# Redesigning a nanobody against a Cytophagales nucleoside deaminase

The target was a nucleoside deaminase from Cytophagales: MDRHEEFMNRCRELAGQAAQTGNTPVGAVVVRDGVIIGEGQEATHPGNDITCHAEVEAIRDAVRRLGGMKLSDCILYTTHEPCILCSYVIRHHRFGLIVFEIAVPSVGGLTSPYPILTATDIPVWGPPPLVIQLKRG

The starting nanobody, numbered sequentially along its chain: EVQLVESGGGLVQAGGSLRLFCAASGFTFDYPIMAWLRQAPGKRREWVALIAGKDFPIYADSVKDRFTISRDNAKNTVSLQMNSLKPEDTAIYFCARFSQGTGWLWGQGTQVTVSS

Structure prediction before any mutation:
């Protein structure tokens, strides 16, 4: 099993944990140099905080552990295409690479009518990441 | 200013091998994410292999187990060993590097042609 499948399997486990707590089954990890440095699962409930998406939670965890905001040498793995909110957060943290499995064409930052994850016309966001969709094997 | 120069392309028979090299100019203190992408005639540019950190490679499914990406951080180079080449691998191959300030930069590319 190659290394990106290993990290995606961890995202699927976190997604399962989110479902057990009544949340959307989304999981995400931030990886630097082959090591998970942040993990997140959807956690809107019980706190009723819609910003607690798996990707945002994983990024918060990584920032806390690293003590810094720059994640350009990191990879974000997530079970689902980052939505508009998560794409905004990803762009501000200057990620170079995003890997996801399941497209979200309604509100996703790559495949929807709102492709903000890869937008090049917002200078304050800097350059966009490379975005890779993995097929479920 | 960072410049990327690819070399090692050429014509090879199916089943053969080639090794591509990418030399990056400029100074680096860390292990920037580097990648190989390719563009076949009439197709979009697609990623092929990338390497994060000191030695964390990731491969596209179409080249897994046939291609090997490696980096030499002391020489600021990355290479792509391509084995068991197929006509479908015919493309212009681009070396790419991610920089927080400039984003993904890539070179002019090197042509790989695999004859049947």
């Amino acid at each position: 099993m190659d290394r990106h499948e290993e990290f995606m399997n961890r995202c699927r486990e976190l997604a399962g944990q989110a479902a057990q707590t009544g949340n959307t089954p989304v999981g995400a990890v931030v990886v630097r140099d082959g090591v998970i440095i942040g993990e997140g699962q959807e956690a809107t409930h019980p706190g009723n905080d819609i910003t607690c998406h798996a990707e945002v939670e994983a990024i918060r965890d990584a920032v806390r552990r690293l003590g810094g905001m720059k994640l350009s040498d990191c990879i974000l793995y997530t079970t689902h295409e980052p939505c508009i909110l998560c794409s905004y957060v990803i762009r501000h943290h200057r990620f170079g690479l995003i890997v996801f499995e399941i497209a979200v064409p309604s509100v996703g930052g790559l495949t929807s009518p709102y492709p903000i994850l890869t937008a090049t016309d917002i200078p304050v966001w800097g350059p966009p990441p490379l975005v890779i969709q993995l097929k479920r094997g | 200013e960072v410049q990327l120069v690819e070399s090692g392309g050429g014509l090879v028979q199916a089943g053969g091998s080639l090794r591509l090299f990418c030399a990056a100019s400029g100074f680096t203190f860390d292990y920037p994410i580097m990648a190989w992408l390719r563009q076949a005639p009439g197709k979009r540019r697609e990623w092929v292999a990338l390497i994060a950190g000191k030695d964390f490679p990731i491969y596209a499914d179409s080249v897994k187990d046939r291609f090997t990406i490696s980096r030499d951080n002391a020489k600021n180079t990355v290479s792509l060993q391509m084995n068991s080449l197929k006509p479908e691998d015919t493309a212009i191959y681009f070396c790419a590097r991610f920089s927080q300030g400039t984003g993904w930069l890539w070179g002019q590319g090197t042509q790989v042609t695999v004859s049947s």

All structures and binding effects described here, however plausible, were computed rather than measured.

## 1. P57T

The nanobody with P57T in CDR2 underperformed the starting design in silico. P57 had no lasting contact with the target, and the variant could not be placed reliably, so contacts did not explain the loss. Proline's rigid ring may have helped shape the loop.

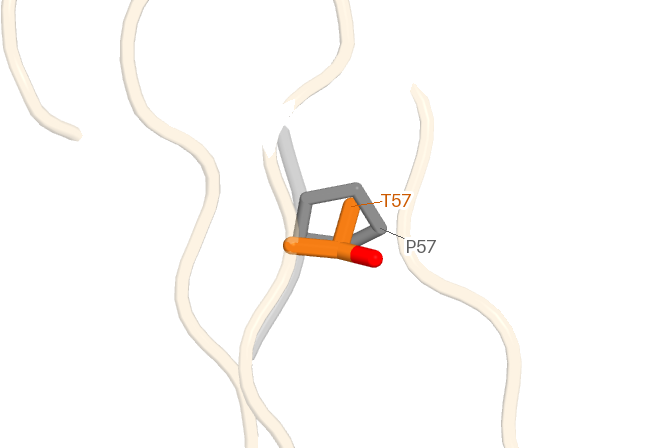
P57T, with the old side chain gray and the new one orange; target residues, otherwise blue, are too distant to appear. The close-ups each come from a single predicted structure, whose polar contacts are dashed; the text counts only contacts that most of the models share.

## 2. K54G, F98L and G103L

Combining K54G in CDR2 with F98L and G103L in CDR3 also underperformed the start. K54 had made a backbone hydrogen bond with target D33, F98 had rested against target S72, F95 and G96, and G103 had grazed target P127. No dependable complex emerged, and no single change could be blamed.

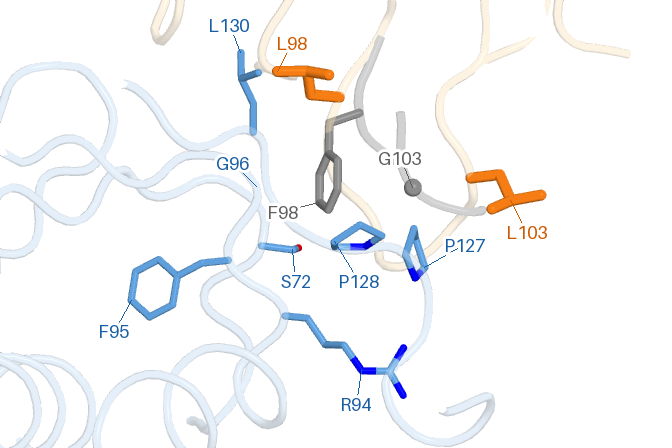
F98L and G103L near target S72, F95, G96 and P127.

## 3. A52M, I58L and T102Q

With A52M and I58L in CDR2 and T102Q in CDR3, the design roughly matched the start. Each new side chain kept its predecessor's target partner: I75, H4 and, faintly, P127, respectively. Nanobody I33 gained contact with target G96, while W104 lost its hydrogen bond to that residue's backbone. The starting design was retained.

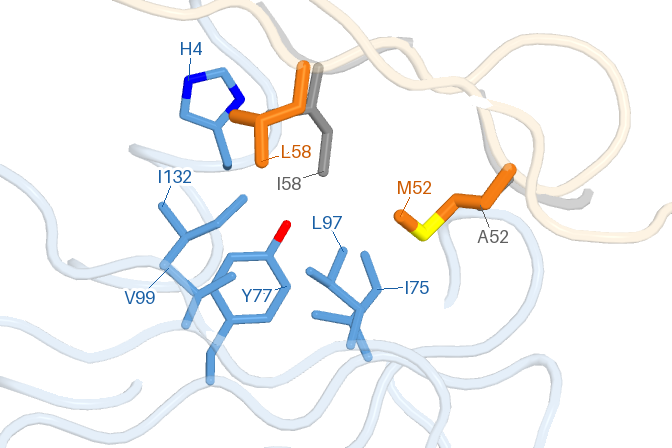
I58L and A52M with target H4, I75, L97 and I132.

## 4. I33F, G53S and I58L

I33F in CDR1, with G53S and I58L in CDR2, outperformed the start in silico and became the best design so far. Where I33 had touched only target D73, the phenyl ring also reached I75, G96 and L97, a largely nonpolar patch suited to an aromatic face. L58 kept target H4 and added I132 and L134, whereas S53 lost glycine's faint contact with target D33.

Elsewhere, K54 lost its hydrogen bond to target D33, and F98 parted from target F95. Broader hydrophobic burial plausibly outweighed these losses, though no change was tested alone.

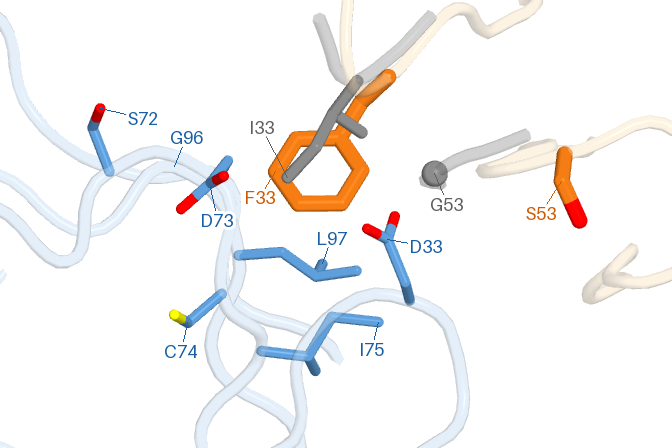
I33F and G53S beside target D33, D73, I75, G96 and L97.

## 5. Q100N

Q100N in CDR3 performed about level with the best design so far and was not kept. Both amides touched target S72 and hydrogen-bonded to it, so shortening the side chain apparently cost little.

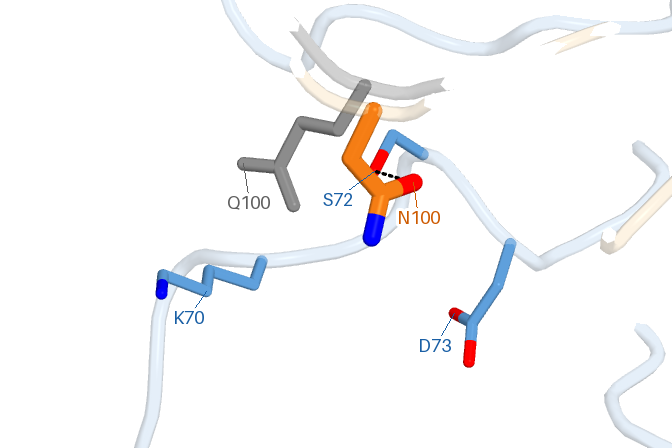
Q100N with target K70, S72 and D73.

## 6. A52D and Q100R

Together, A52D in CDR2 and Q100R in CDR3 outperformed the best design so far, and both were carried forward. R100 exchanged glutamine's hydrogen bond to target S72 for a salt bridge with target D73, a natural partner for its positive charge. A52 had by now lacked a consistent partner, whereas D52 lay against target H4.

Other CDR2 contacts shifted too. S53 hydrogen-bonded to target D33, K54 touched the same residue, and F56 left target F7 and I75 while gaining a backbone hydrogen bond with H4. Either change, or both, could have driven the improvement.

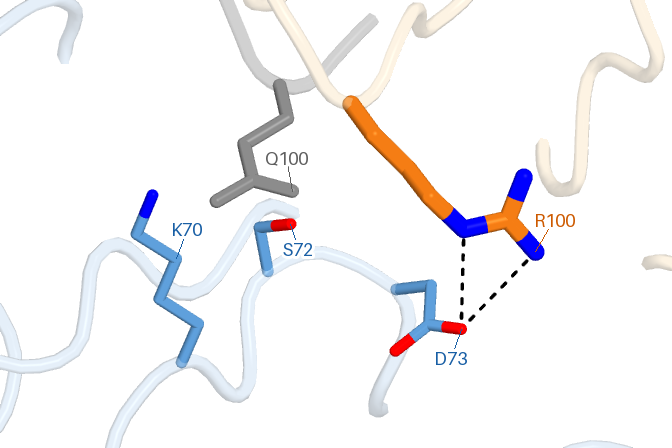
Q100R alongside target K70, S72 and D73.

## 7. F56S

The single CDR2 change F56S outperformed the best design so far in silico and was adopted. Serine preserved the backbone hydrogen bond with target H4 and settled against that histidine, giving up phenylalanine's contact with target R3. Having already lost its hydrophobic partners, the ring was probably less suited to this polar spot than a small hydroxyl side chain.

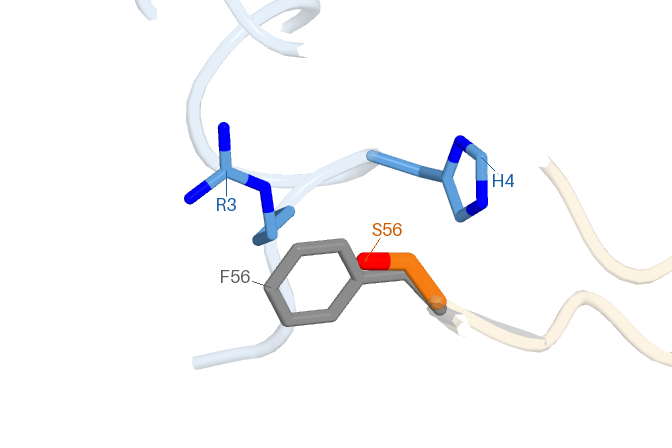
F56S next to target R3 and H4.

## 8. L58Y

L58Y in CDR2 underperformed the best design so far by a wide margin. Leucine had fitted against target H4 and L134, but with tyrosine no trustworthy binding arrangement was predicted. The longer, rigid ring may have been too bulky where that helix and strand met the nanobody.

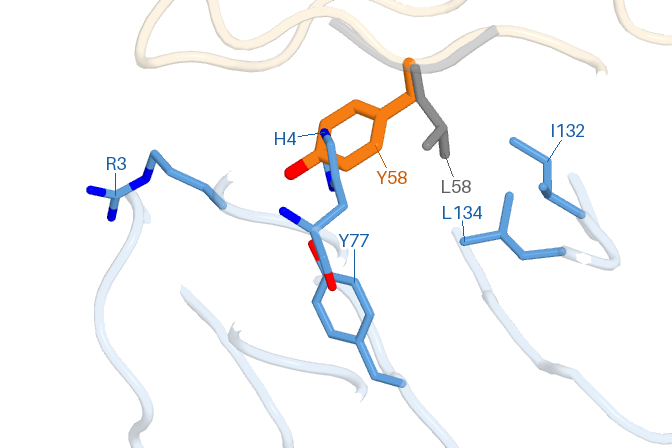
L58Y, laid onto the earlier design's pose, near target H4, I132 and L134.

## 9. F98D and W104F

The CDR3 pair F98D and W104F greatly underperformed the best design so far. F98 had covered target S72 and G96, while W104 had touched target L130 and hydrogen-bonded to the G96 backbone. The variant's placement was uncertain. Phenylalanine lacks the indole hydrogen-bond donor, and aspartate is costly to bury, so either change could have done the damage.

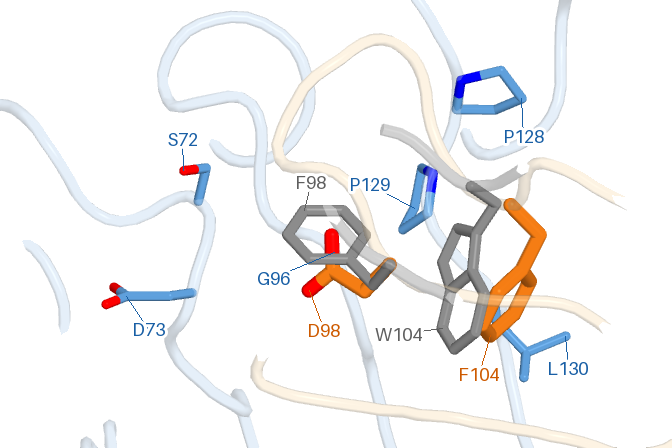
W104F and F98D, superimposed on the earlier design's pose, with target S72, D73, G96 and L130.

## 10. P32I and F98H

P32I in CDR1 with F98H in CDR3 came out about even with the best design so far, and neither was retained. Isoleucine touched target D73 as proline had. Histidine kept target G96 but lost S72, and nanobody F33 slipped off target D73, at little apparent net cost.

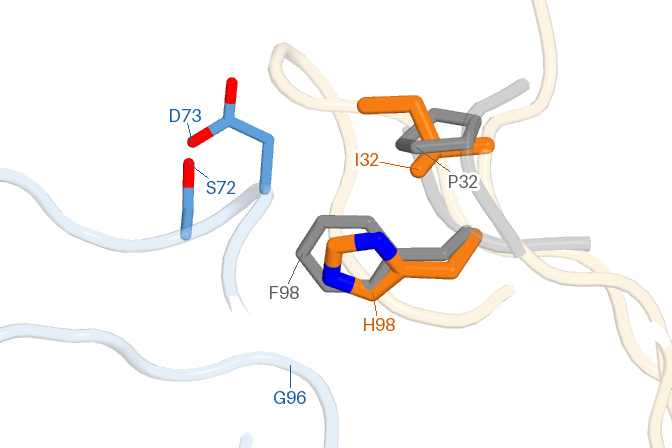
F98H and P32I around target S72, D73 and G96.

## 11. K54I

With K54I in CDR2, the nanobody outperformed the best design so far in silico and replaced it. Lysine had contacted only target D33, while isoleucine also reached R3 and G34. The branched side chain seemed to fit this surface more fully, and removing a positive charge near target R3 may have helped.

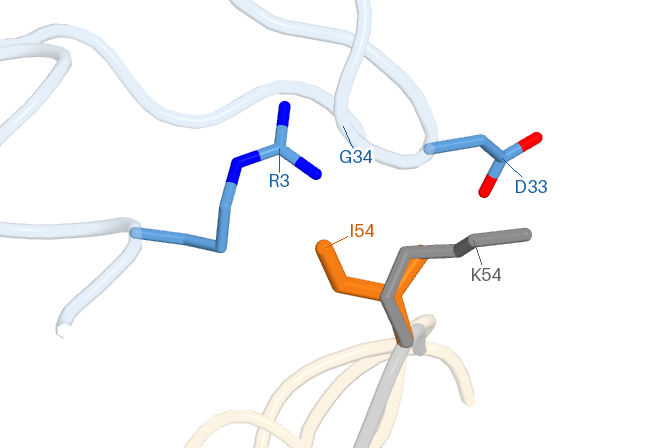
K54I against target R3, D33 and G34.

## 12. P32I, P57T and S99P

P32I, P57T and S99P, one in each CDR, severely underperformed the best design so far. Locally little changed: I32 still met target D73, T57 brushed target H4 and now D2, and position 99 remained unengaged. Elsewhere, nanobody F33, L50 and D52 lost target D73, I132 and H4, respectively. Removing two prolines and introducing another may have altered the loop backbones.

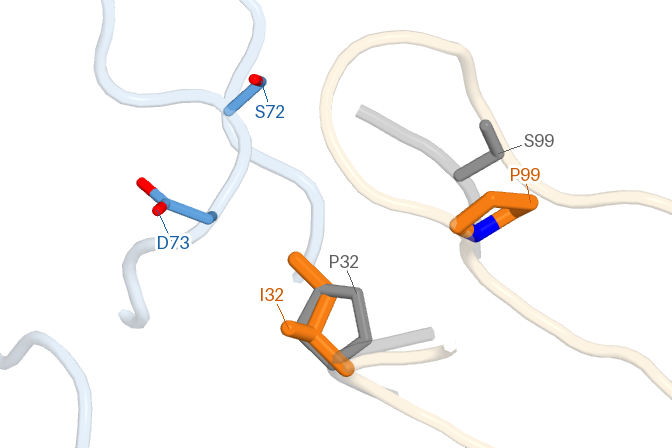
P32I and S99P with target S72 and D73.

## 13. D52R

The CDR2 charge reversal D52R underperformed the best design so far, and heavily. Aspartate had sat against target H4, whereas the arginine variant yielded no convincing complex. Since methionine had been tolerated here in an earlier combination, positive charge near target R3 and H4 seemed a likelier problem than length alone.

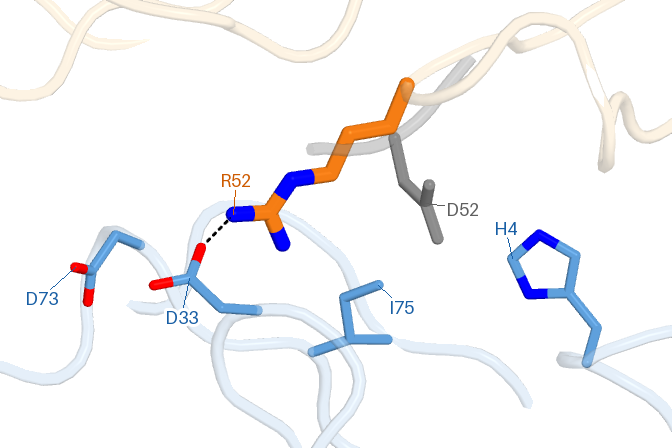
D52R among target H4, D33, D73 and I75.

## 14. F98H

On its own, F98H in CDR3 underperformed the best design so far in silico. Histidine retained target S72 and G96, while target I132 passed from nanobody L50 to L58. The more polar ring may have covered this spot less well, although the neutral result in design 10 suggested that the cost depended on surrounding residues.

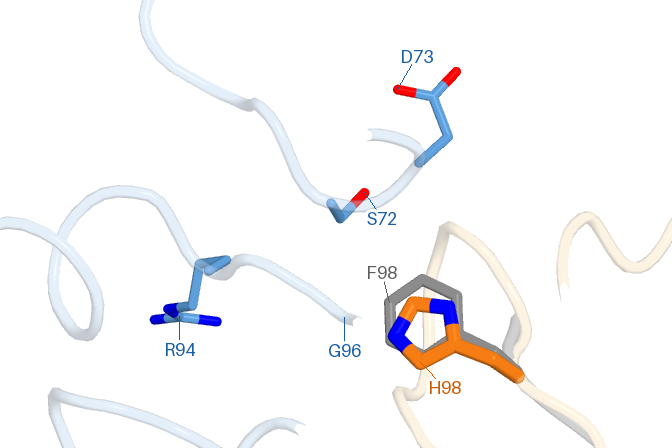
F98H beside target S72, D73, R94 and G96.

## 15. F29L, P57T and F98H

A design carrying F29L in CDR1, P57T in CDR2 and F98H in CDR3 underperformed the best design so far. Position 29 stayed without a regular partner, 57 still skimmed target H4, and 98 kept target S72 and G96. However, nanobody D52 lost its contact with target H4, and S56 its backbone hydrogen bond there. Every design containing P57T had fared poorly, consistent with that proline supporting CDR2.

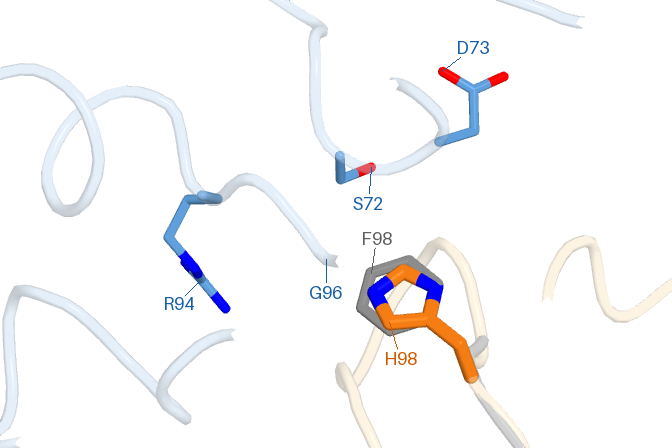
F98H near target S72, D73, R94 and G96.

## 16. F33W and L58T

F33W in CDR1 and L58T in CDR2 together underperformed the best design so far. Tryptophan covered the same target residues as phenylalanine, while threonine gained a hydrogen bond to target H4 but lost L134. Nanobody Y31 picked up target D73 and a hydrogen bond to D33, and framework W47 reached target H4. Meanwhile, P32 lost target D73, and L50 lost target L97 and I132. The new contacts apparently did not repay the lost hydrophobic ones.

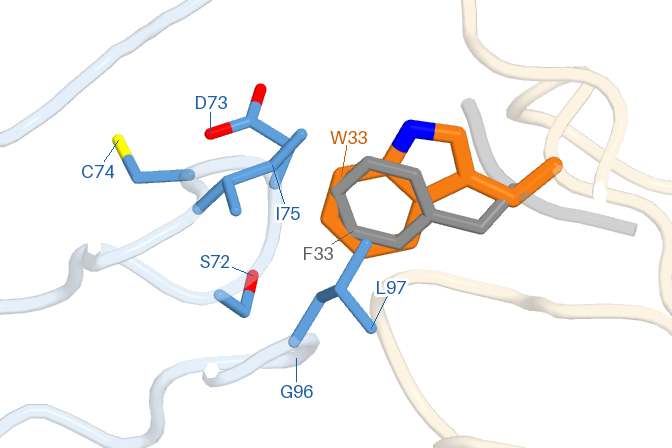
F33W over target D73, C74, I75, G96 and L97.

## 17. F33A

F33A in CDR1 drastically underperformed the best design so far in silico. Phenylalanine had spanned target D73, C74, I75, G96 and L97, whereas alanine scarcely reached L97. Nanobody P32 and R100 also lost contact with target D73, and W104 with target P129. New contacts from Y31 to target D33 and D73, and from P32 to target G96, did not compensate, suggesting that the ring anchored the interface.

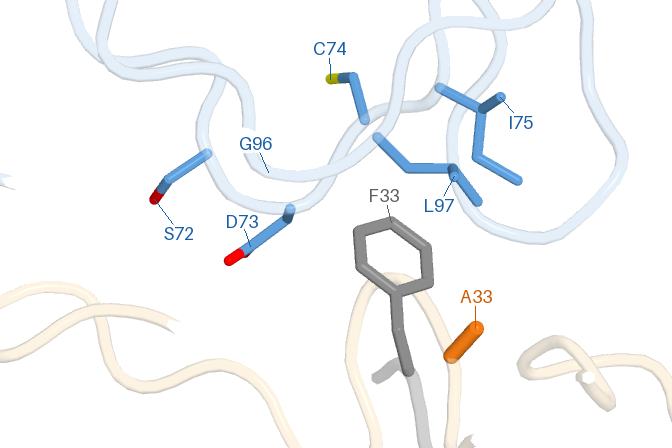
F33A facing target D73, C74, I75, G96 and L97.

## What the predictions favored

Design 11 was the best overall, carrying I33F, A52D, G53S, K54I, F56S, I58L and Q100R. It far outperformed the start in silico, with a confidently predicted interface.

Its sequence: EVQLVESGGGLVQAGGSLRLFCAASGFTFDYPFMAWLRQAPGKRREWVALIDSIDSPLYADSVKDRFTISRDNAKNTVSLQMNSLKPEDTAIYFCARFSRGTGWLWGQGTQVTVSS

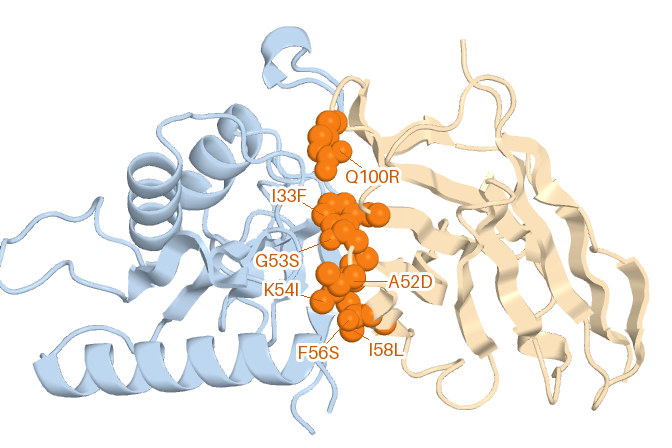
The final complex, with the target pale blue, the nanobody pale orange and side chains differing from the start as orange spheres.

The predictions favored a hydrophobic center, with nanobody F33 over target I75, G96 and L97, supported by W47 and L50 on the target's strands and a leucine at 58 reaching target H4 and L134. In CDR3 they favored phenylalanine at 98 and tryptophan at 104, the latter hydrogen-bonded to the target's G96 backbone.

Around that center, the preferred nanobody residues were a branched hydrophobe at 54 and a small polar residue at 56. Arginine at 100 paired with target D73, aspartate at 52 met target H4, and serine at 53 hydrogen-bonded to target D33, though their individual benefits were not isolated.

For predicted binding, the changes to avoid were alanine at 33, tyrosine at 58, arginine at 52, threonine in place of P57 and, less consistently, polar replacements for F98.